Client: My target is a DNA primase/polymerase bifunctional N-terminal domain-containing protein from Actinomycetes, possibly just one domain of it.

Its sequence is: MTPAGTPLSPVALRGEDRRSTAAMEAWMYQAARSRQAAVAEWTDQGVALLTAGIAWDAVRVPHAVLAPDLGRDTDPDTLRRLLAELELSGSVFCDPYRPFLYFLVPPGTDQRWPRPLAAGVECLGGTRPYIHHVGVPRLDRLAPPGLYWLTLPHDTGRHADPQRLEQVLRERVAEAAKQNGAPGGPLTSPPPITAPSTT

My starting design, a 74-residue minibinder, is: SFVELMRKKYPVEKIMAIGQFAVDEVYEVMKKKGVKNIEEVKEVFKELGLDNPPLSDEEARIVLDAYNELRKSE

Modelled complex:
Amino acid sequence: MTPAGTPLSPVALRGEDRRSTAAMEAWMYQAARSRQAAVAEWTDQGVALLTAGIAWDAVRVPHAVLAPDLGRDTDPDTLRRLLAELELSGSVFCDPYRPFLYFLVPPGTDQRWPRPLAAGVECLGGTRPYIHHVGVPRLDRLAPPGLYWLTLPHDTGRHADPQRLEQVLRERVAEAAKQNGAPGGPLTSPPPITAPSTT
Amino acid sequence: SFVELMRKKYPVEKIMAIGQFAVDEVYEVMKKKGVKNIEEVKEVFKELGLDNPPLSDEEARIVLDAYNELRKSE
């Protein structure tokens, strides 16, 4: 389902919708080594393998890291509301099967992204020696089944803010550590964290 | 390349849903070590820091099969 807005005349919306879609496609193609291969994959599979580190890096976040009550069955609108509440703007898509969220951040973010931040959280970039590839859903996929967009890559604000994302994730990790006596888990002190950073 | 071979043989969703198989250095490290089985594939991914999350047996099998096929073509 495309993002809803107040309908205007069909002619005006068709023109603006076509230009907006074309701009989003052009941005996605910047990360495609072969446009033909990406078009074929999107056509045949609904998802195309694109190369990180050119137009964007992707921060991959397990649902449970973002919030403990999220899982495979969490609906897209619940995820979108959470992103808005957390002020996590920019392009985001969902793999509902693992599950993971993918935040598209500026290229080169992998050079400064903290490691480790949390289990399953990684910045997938193109800084040597690690040139990552990411399955990216077709722009008309807005709900399961399959991978789908939560926030489309509009012309302005396409990249998520990696500082805001890091801040949110650190807060969620700290909140999860407070709940670390949860049923079924080992009841241990949090591990000692950190050698101090030396400069 | 290693990535192009895998995308020819497997659906994108299977490759990306299984993990990070498609880094350029992985093939060269596996070649240097002479990997022969999925446990050795998993060790290479661990040594490269590509184990968050760790590879499953199925994922490692896909990587090994693509590696072996690429070695034959070179």

What is the site like?

Consultant: It spans strands, loops and a helical stretch of the target, mixing hydrophobic residues such as L49 and L147 with charged and polar ones such as E41, R60 and H133. All structures and outcomes here are computed, not measured.

Client: The first round changes the binder's I to L at position 18, in helix 2, where isoleucine has no lasting target contact. Give me a call: keep, cut, or indifferent?

Consultant: Indifferent; predicted binding is flat. Leucine only grazes target R60, so the swap probably offers little. The starting design remains the template, the best design so far, on which each round builds.

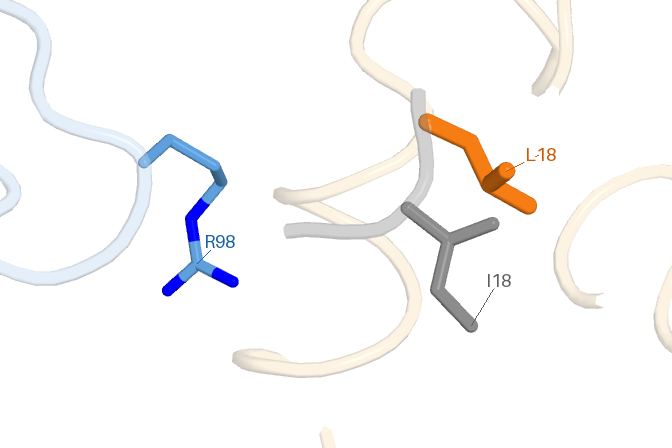
I to L at position 18 with target R98; close-ups show the old side chain gray, the new one orange and target residues blue. These views use one predicted model apiece and draw its polar contacts as dashes; the description keeps to bonds found in a majority of the models.

Client: Binder Q20, also in helix 2, rests against target L124. Does Q to E at position 20 reduce affinity?

Consultant: No, predicted affinity increases, and E20 enters the template. It retains the L124 contact, forms salt bridges with target R60 and R98, and hydrogen bonds to Y102, while its backbone bonds to H132 and H133. Glutamate is about the size of glutamine but negatively charged, which likely suits the neighbouring arginines.

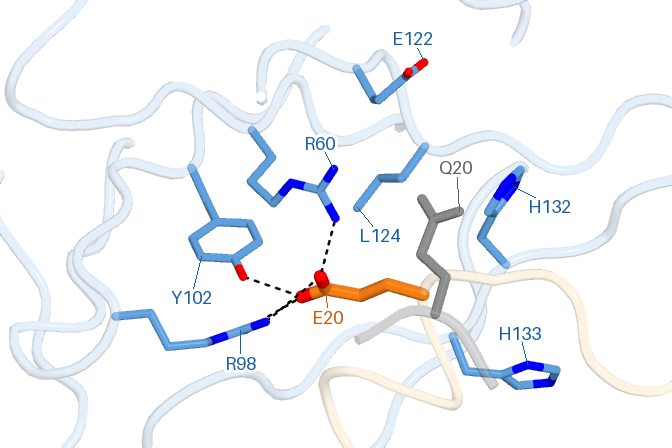
Q to E at position 20, with target R60, R98, Y102 and L124.

Client: Binder V3 in helix 1 leans on target H133, and A17 in helix 2 brushes target R98. How do V to R at position 3 and A to E at position 17 together affect the favourability of binding?

Consultant: It is predicted to fall sharply, and no reliable bound arrangement emerges. A long, charged arginine may fit poorly where valine sits, but the two changes cannot be judged separately.

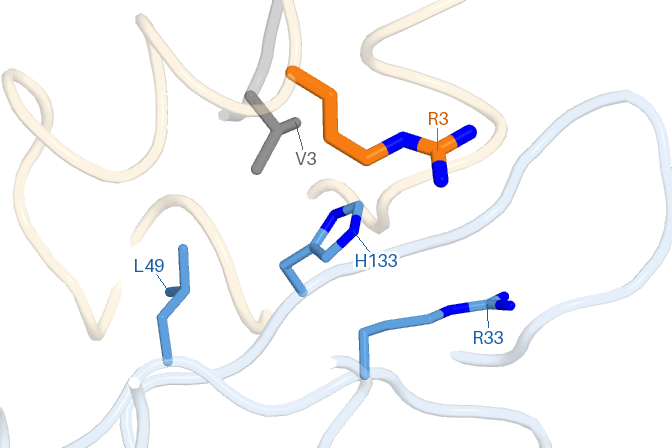
V to R at position 3, overlaid on the template's pose, with target R33, L49 and H133.

Client: Binder V12 in helix 2 nestles among target E41, Q45, V47 and L49, its backbone bonding to Q45. The binder's loop residue N52 hydrogen bonds with target R60, G120, V121 and E122. Keep or cut V to P at position 12 with N to G at position 52?

Consultant: Cut; modelled binding is far worse, and the binder's placement becomes uncertain. Proline lacks a backbone hydrogen bond donor, and glycine has no side chain to bond with. Either could be responsible.

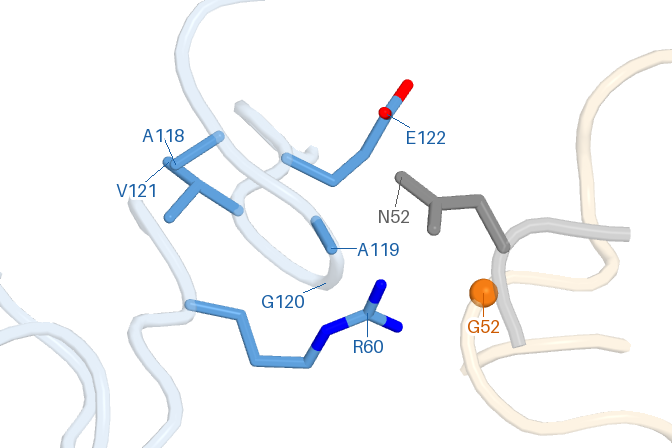
N to G at position 52, with target R60, G120, V121 and E122.

Client: Binder E20 pairs with target R60 and R98. Does E to K at position 20 reduce affinity?

Consultant: Yes, expected affinity drops steeply. Lysine merely skims target H132 and H133, the salt bridges disappear, and binder G19 loses its backbone bond to H133. The arginines probably repel another positive charge.

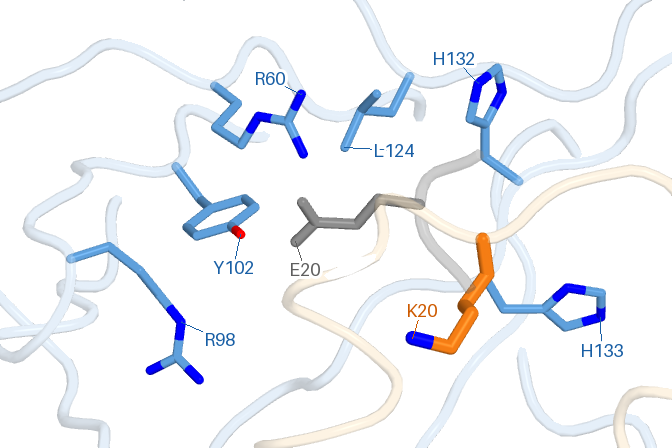
E to K at position 20, with target R60, R98, H132 and H133.

Client: Back to binder V12, which sits against target V47 and L49. How does V to N at position 12 alone affect the favourability of binding?

Consultant: It goes far down in the prediction, leaving no trustworthy pose. Asparagine is similar in size but polar, which suggests that this patch needs a hydrophobic partner.

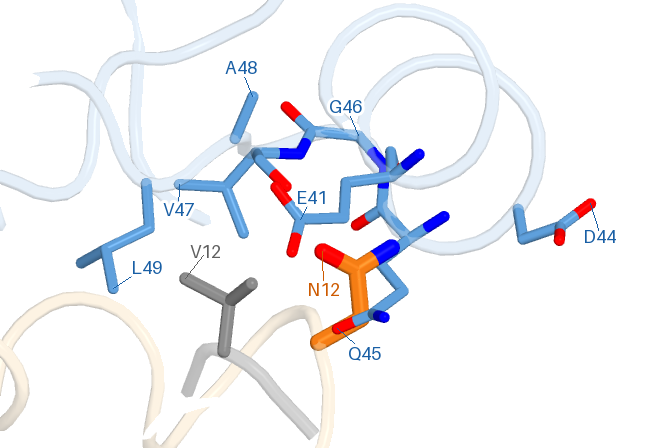
V to N at position 12, overlaid on the template's pose, with target E41, Q45, V47 and L49.

Client: Binder P11, in a loop, grazes target Q45, while E20 bridges the target's two arginines. What is your call on P to Y at position 11 with E to T at position 20?

Consultant: Cut; computed binding worsens greatly. Tyrosine still only grazes Q45, and threonine makes faint contact with target R60, L124 and H133. New contacts elsewhere, including a salt bridge from binder E59 to target R98, do not compensate. Losing the charge at position 20 is the likelier cause, though this round does not isolate it.

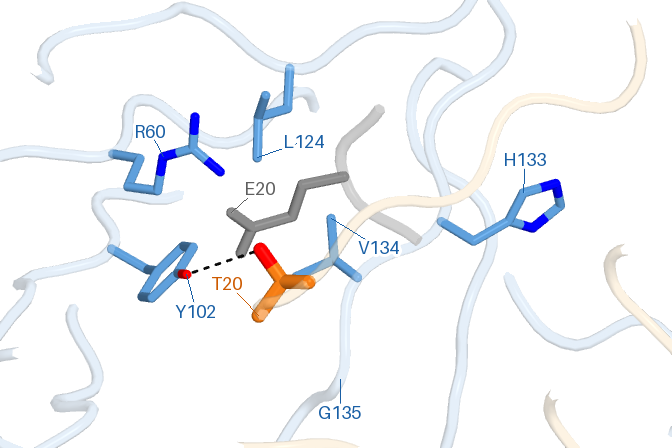
E to T at position 20, the old binder overlaid on the new pose, with target R60, Y102, L124 and H133.

Client: Binder A22, in the loop after helix 2, lies against target Y130. Does A to P at position 22 reduce affinity?

Consultant: Yes, predicted affinity falls a long way. The binder shifts, proline finds no steady partner, and binder E20 loses both salt bridges. The damage in this template may come from that repositioning.

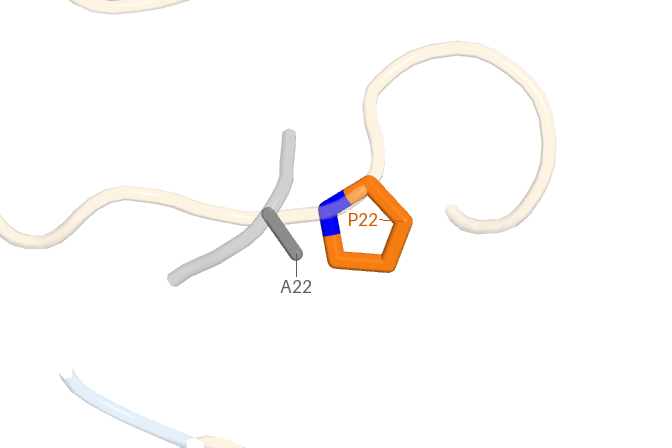
A to P at position 22, the old binder overlaid on the new pose, with no target residue near enough to draw.

Client: Binder K14 in helix 2 makes no consistent target contact. What does K to P at position 14 do to the favourability of binding?

Consultant: It is modelled as dropping heavily, with no dependable placement on the target. Proline disrupts helical hydrogen bonding, so it probably distorts the helix carrying binder V12, M16 and E20.

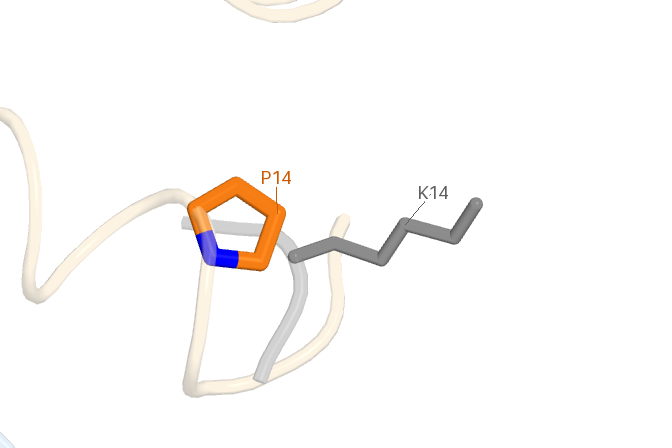
K to P at position 14, overlaid on the template's pose, with no target residue near enough to draw.

Client: In that helix, binder M16 presses against target G135 and L147. Keep or cut M to E at position 16?

Consultant: Cut; binding is predicted to be much weaker, and no convincing complex forms. Methionine's flexible, nonpolar chain plausibly suits this surface, whereas burying a carboxylate there would be costly.

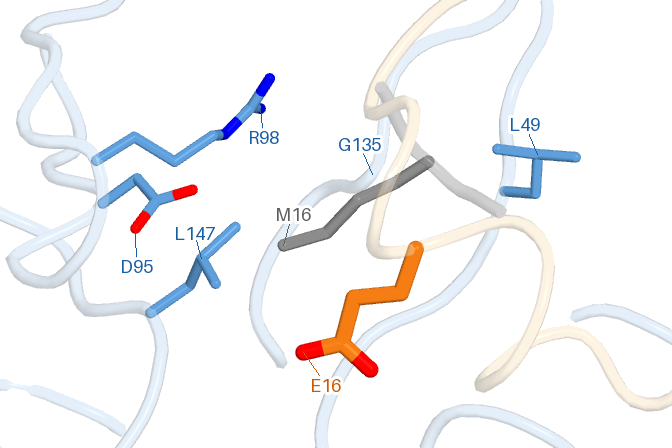
M to E at position 16, overlaid on the template's pose, with target D95, G135 and L147.

Client: The template still has A22 against target Y130. Does A to E at position 22 reduce affinity?

Consultant: Yes, computed affinity decreases, though less than with proline. Glutamate only brushes target I131, H132 and H133. Giving up the nonpolar contact with Y130 may be the cost.

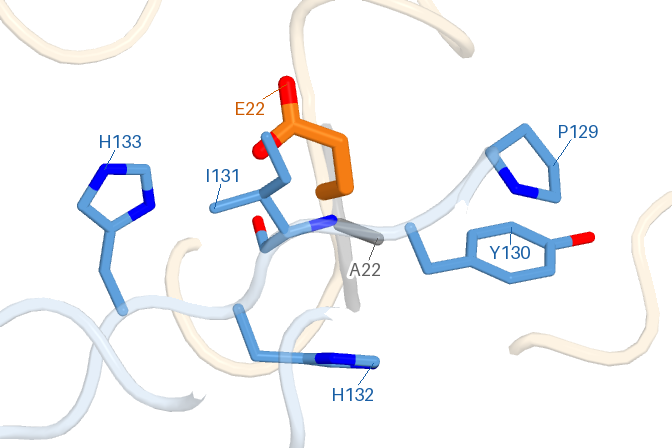
A to E at position 22, with target Y130, I131, H132 and H133.

Client: Binder L50, in another loop, also touches target Y130. How is the favourability of binding affected by L to K at position 50?

Consultant: It goes up in the prediction, so K50 joins E20 in the template. Lysine itself holds no steady contact. Binder V12 gains target A48, and binder N52 alters its bonding to target R60, while backbone-mediated bonds with target G120 and H132 disappear. These contacts do not clearly explain the gain.

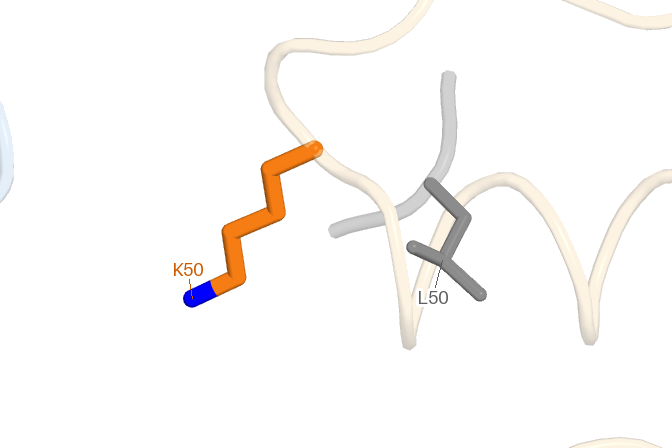
L to K at position 50, the old binder overlaid on the new pose, with no target residue near enough to draw.

Client: Binder G19 in helix 2 bonds backbone to backbone with target H133. Your call on G to S at position 19?

Consultant: Indifferent; expected binding is about level, so glycine stays. Serine adds contact with target L49 and H133 and a hydrogen bond to the H133 backbone, but binder E20 loses its own backbone bond there. The effects may cancel.

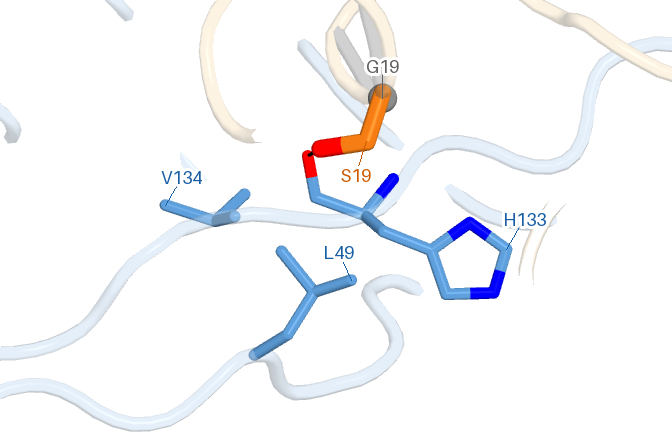
G to S at position 19, with target L49, H133 and V134.

Client: Binder V3 meets target H133, and binder A22 meets target Y130. Does V to I at position 3 with A to P at position 22 reduce affinity?

Consultant: No, predicted affinity rises, and both enter the template. The larger isoleucine reaches target L49 as well as H133. Proline now rests on Y130, and binder E20 keeps its salt bridges. Given proline's earlier result, its effect seems to depend on context, but the difference could lie in binder I3, K50 or both.

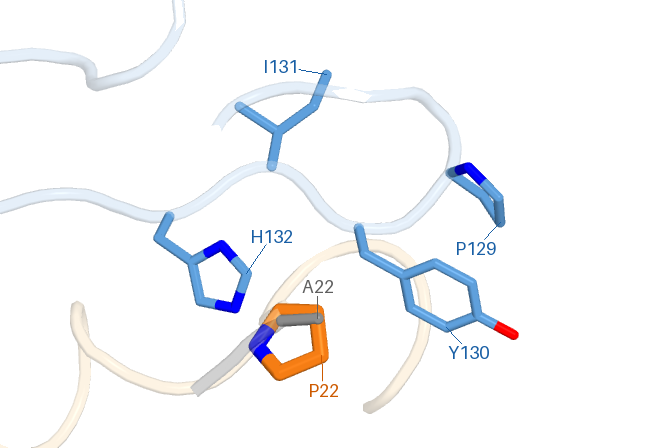
A to P at position 22, with target P129, Y130, I131 and H132.

Client: In helix 1, binder I3 contacts target L49 and H133, and binder E4 just reaches target R33. How do I to L at position 3 and E to K at position 4 affect the favourability of binding?

Consultant: It is essentially unaffected in the prediction, and the template stands. Leucine keeps isoleucine's partners, while lysine has no stable one. Either hydrophobic side chain apparently serves at position 3, and the R33 contact seems dispensable.

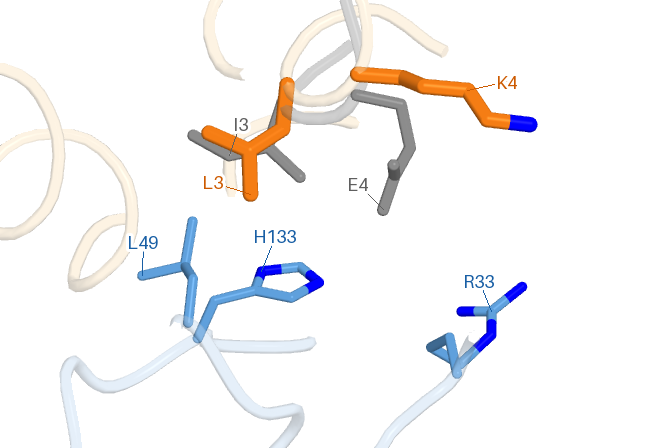
I to L at position 3 and E to K at position 4, with target R33, L49 and H133.

Client: Which design comes out best overall?

Consultant: The one combining V to I at position 3, Q to E at position 20, A to P at position 22 and L to K at position 50. It is predicted to bind far better than the start, with a confidently modelled interface.

Its sequence is: SFIELMRKKYPVEKIMAIGEFPVDEVYEVMKKKGVKNIEEVKEVFKELGKDNPPLSDEEARIVLDAYNELRKSE

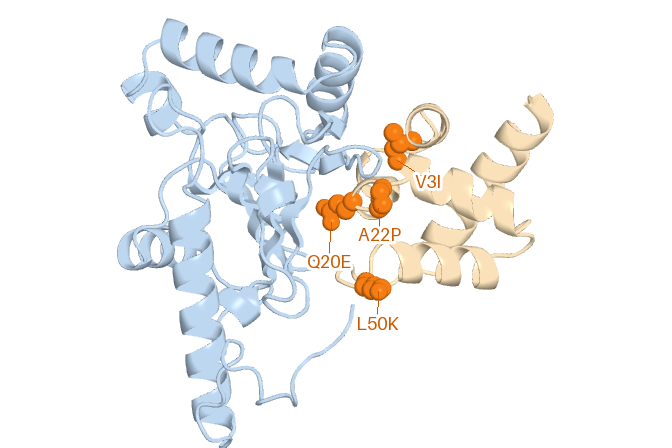
The whole final complex, with the target pale blue, the binder pale orange and side chains that differ from the start as orange spheres.

Client: So what does this target want from a binder?

Consultant: The predictions favour glutamate at binder position 20, facing target R60, R98 and Y102. They also favour nonpolar side chains around it: isoleucine or leucine at 3 against target L49 and H133, valine at 12 against V47, A48 and L49, and methionine at 16 against G135 and L147. Position 22 does best with a compact residue touching target Y130, with proline working only in some settings. Lysine is preferred to leucine at 50, for unclear reasons.

The best design also keeps a salt bridge from binder R7 to target E41, a hydrogen bond from binder N52 to target R60, and binder P53 against target F100, though no round tests these alone. The predictions argue against positive charge at 20, polar or charged replacements at 12 and 16, glutamate at 22, and proline within helix 2, even at a position that makes no target contact.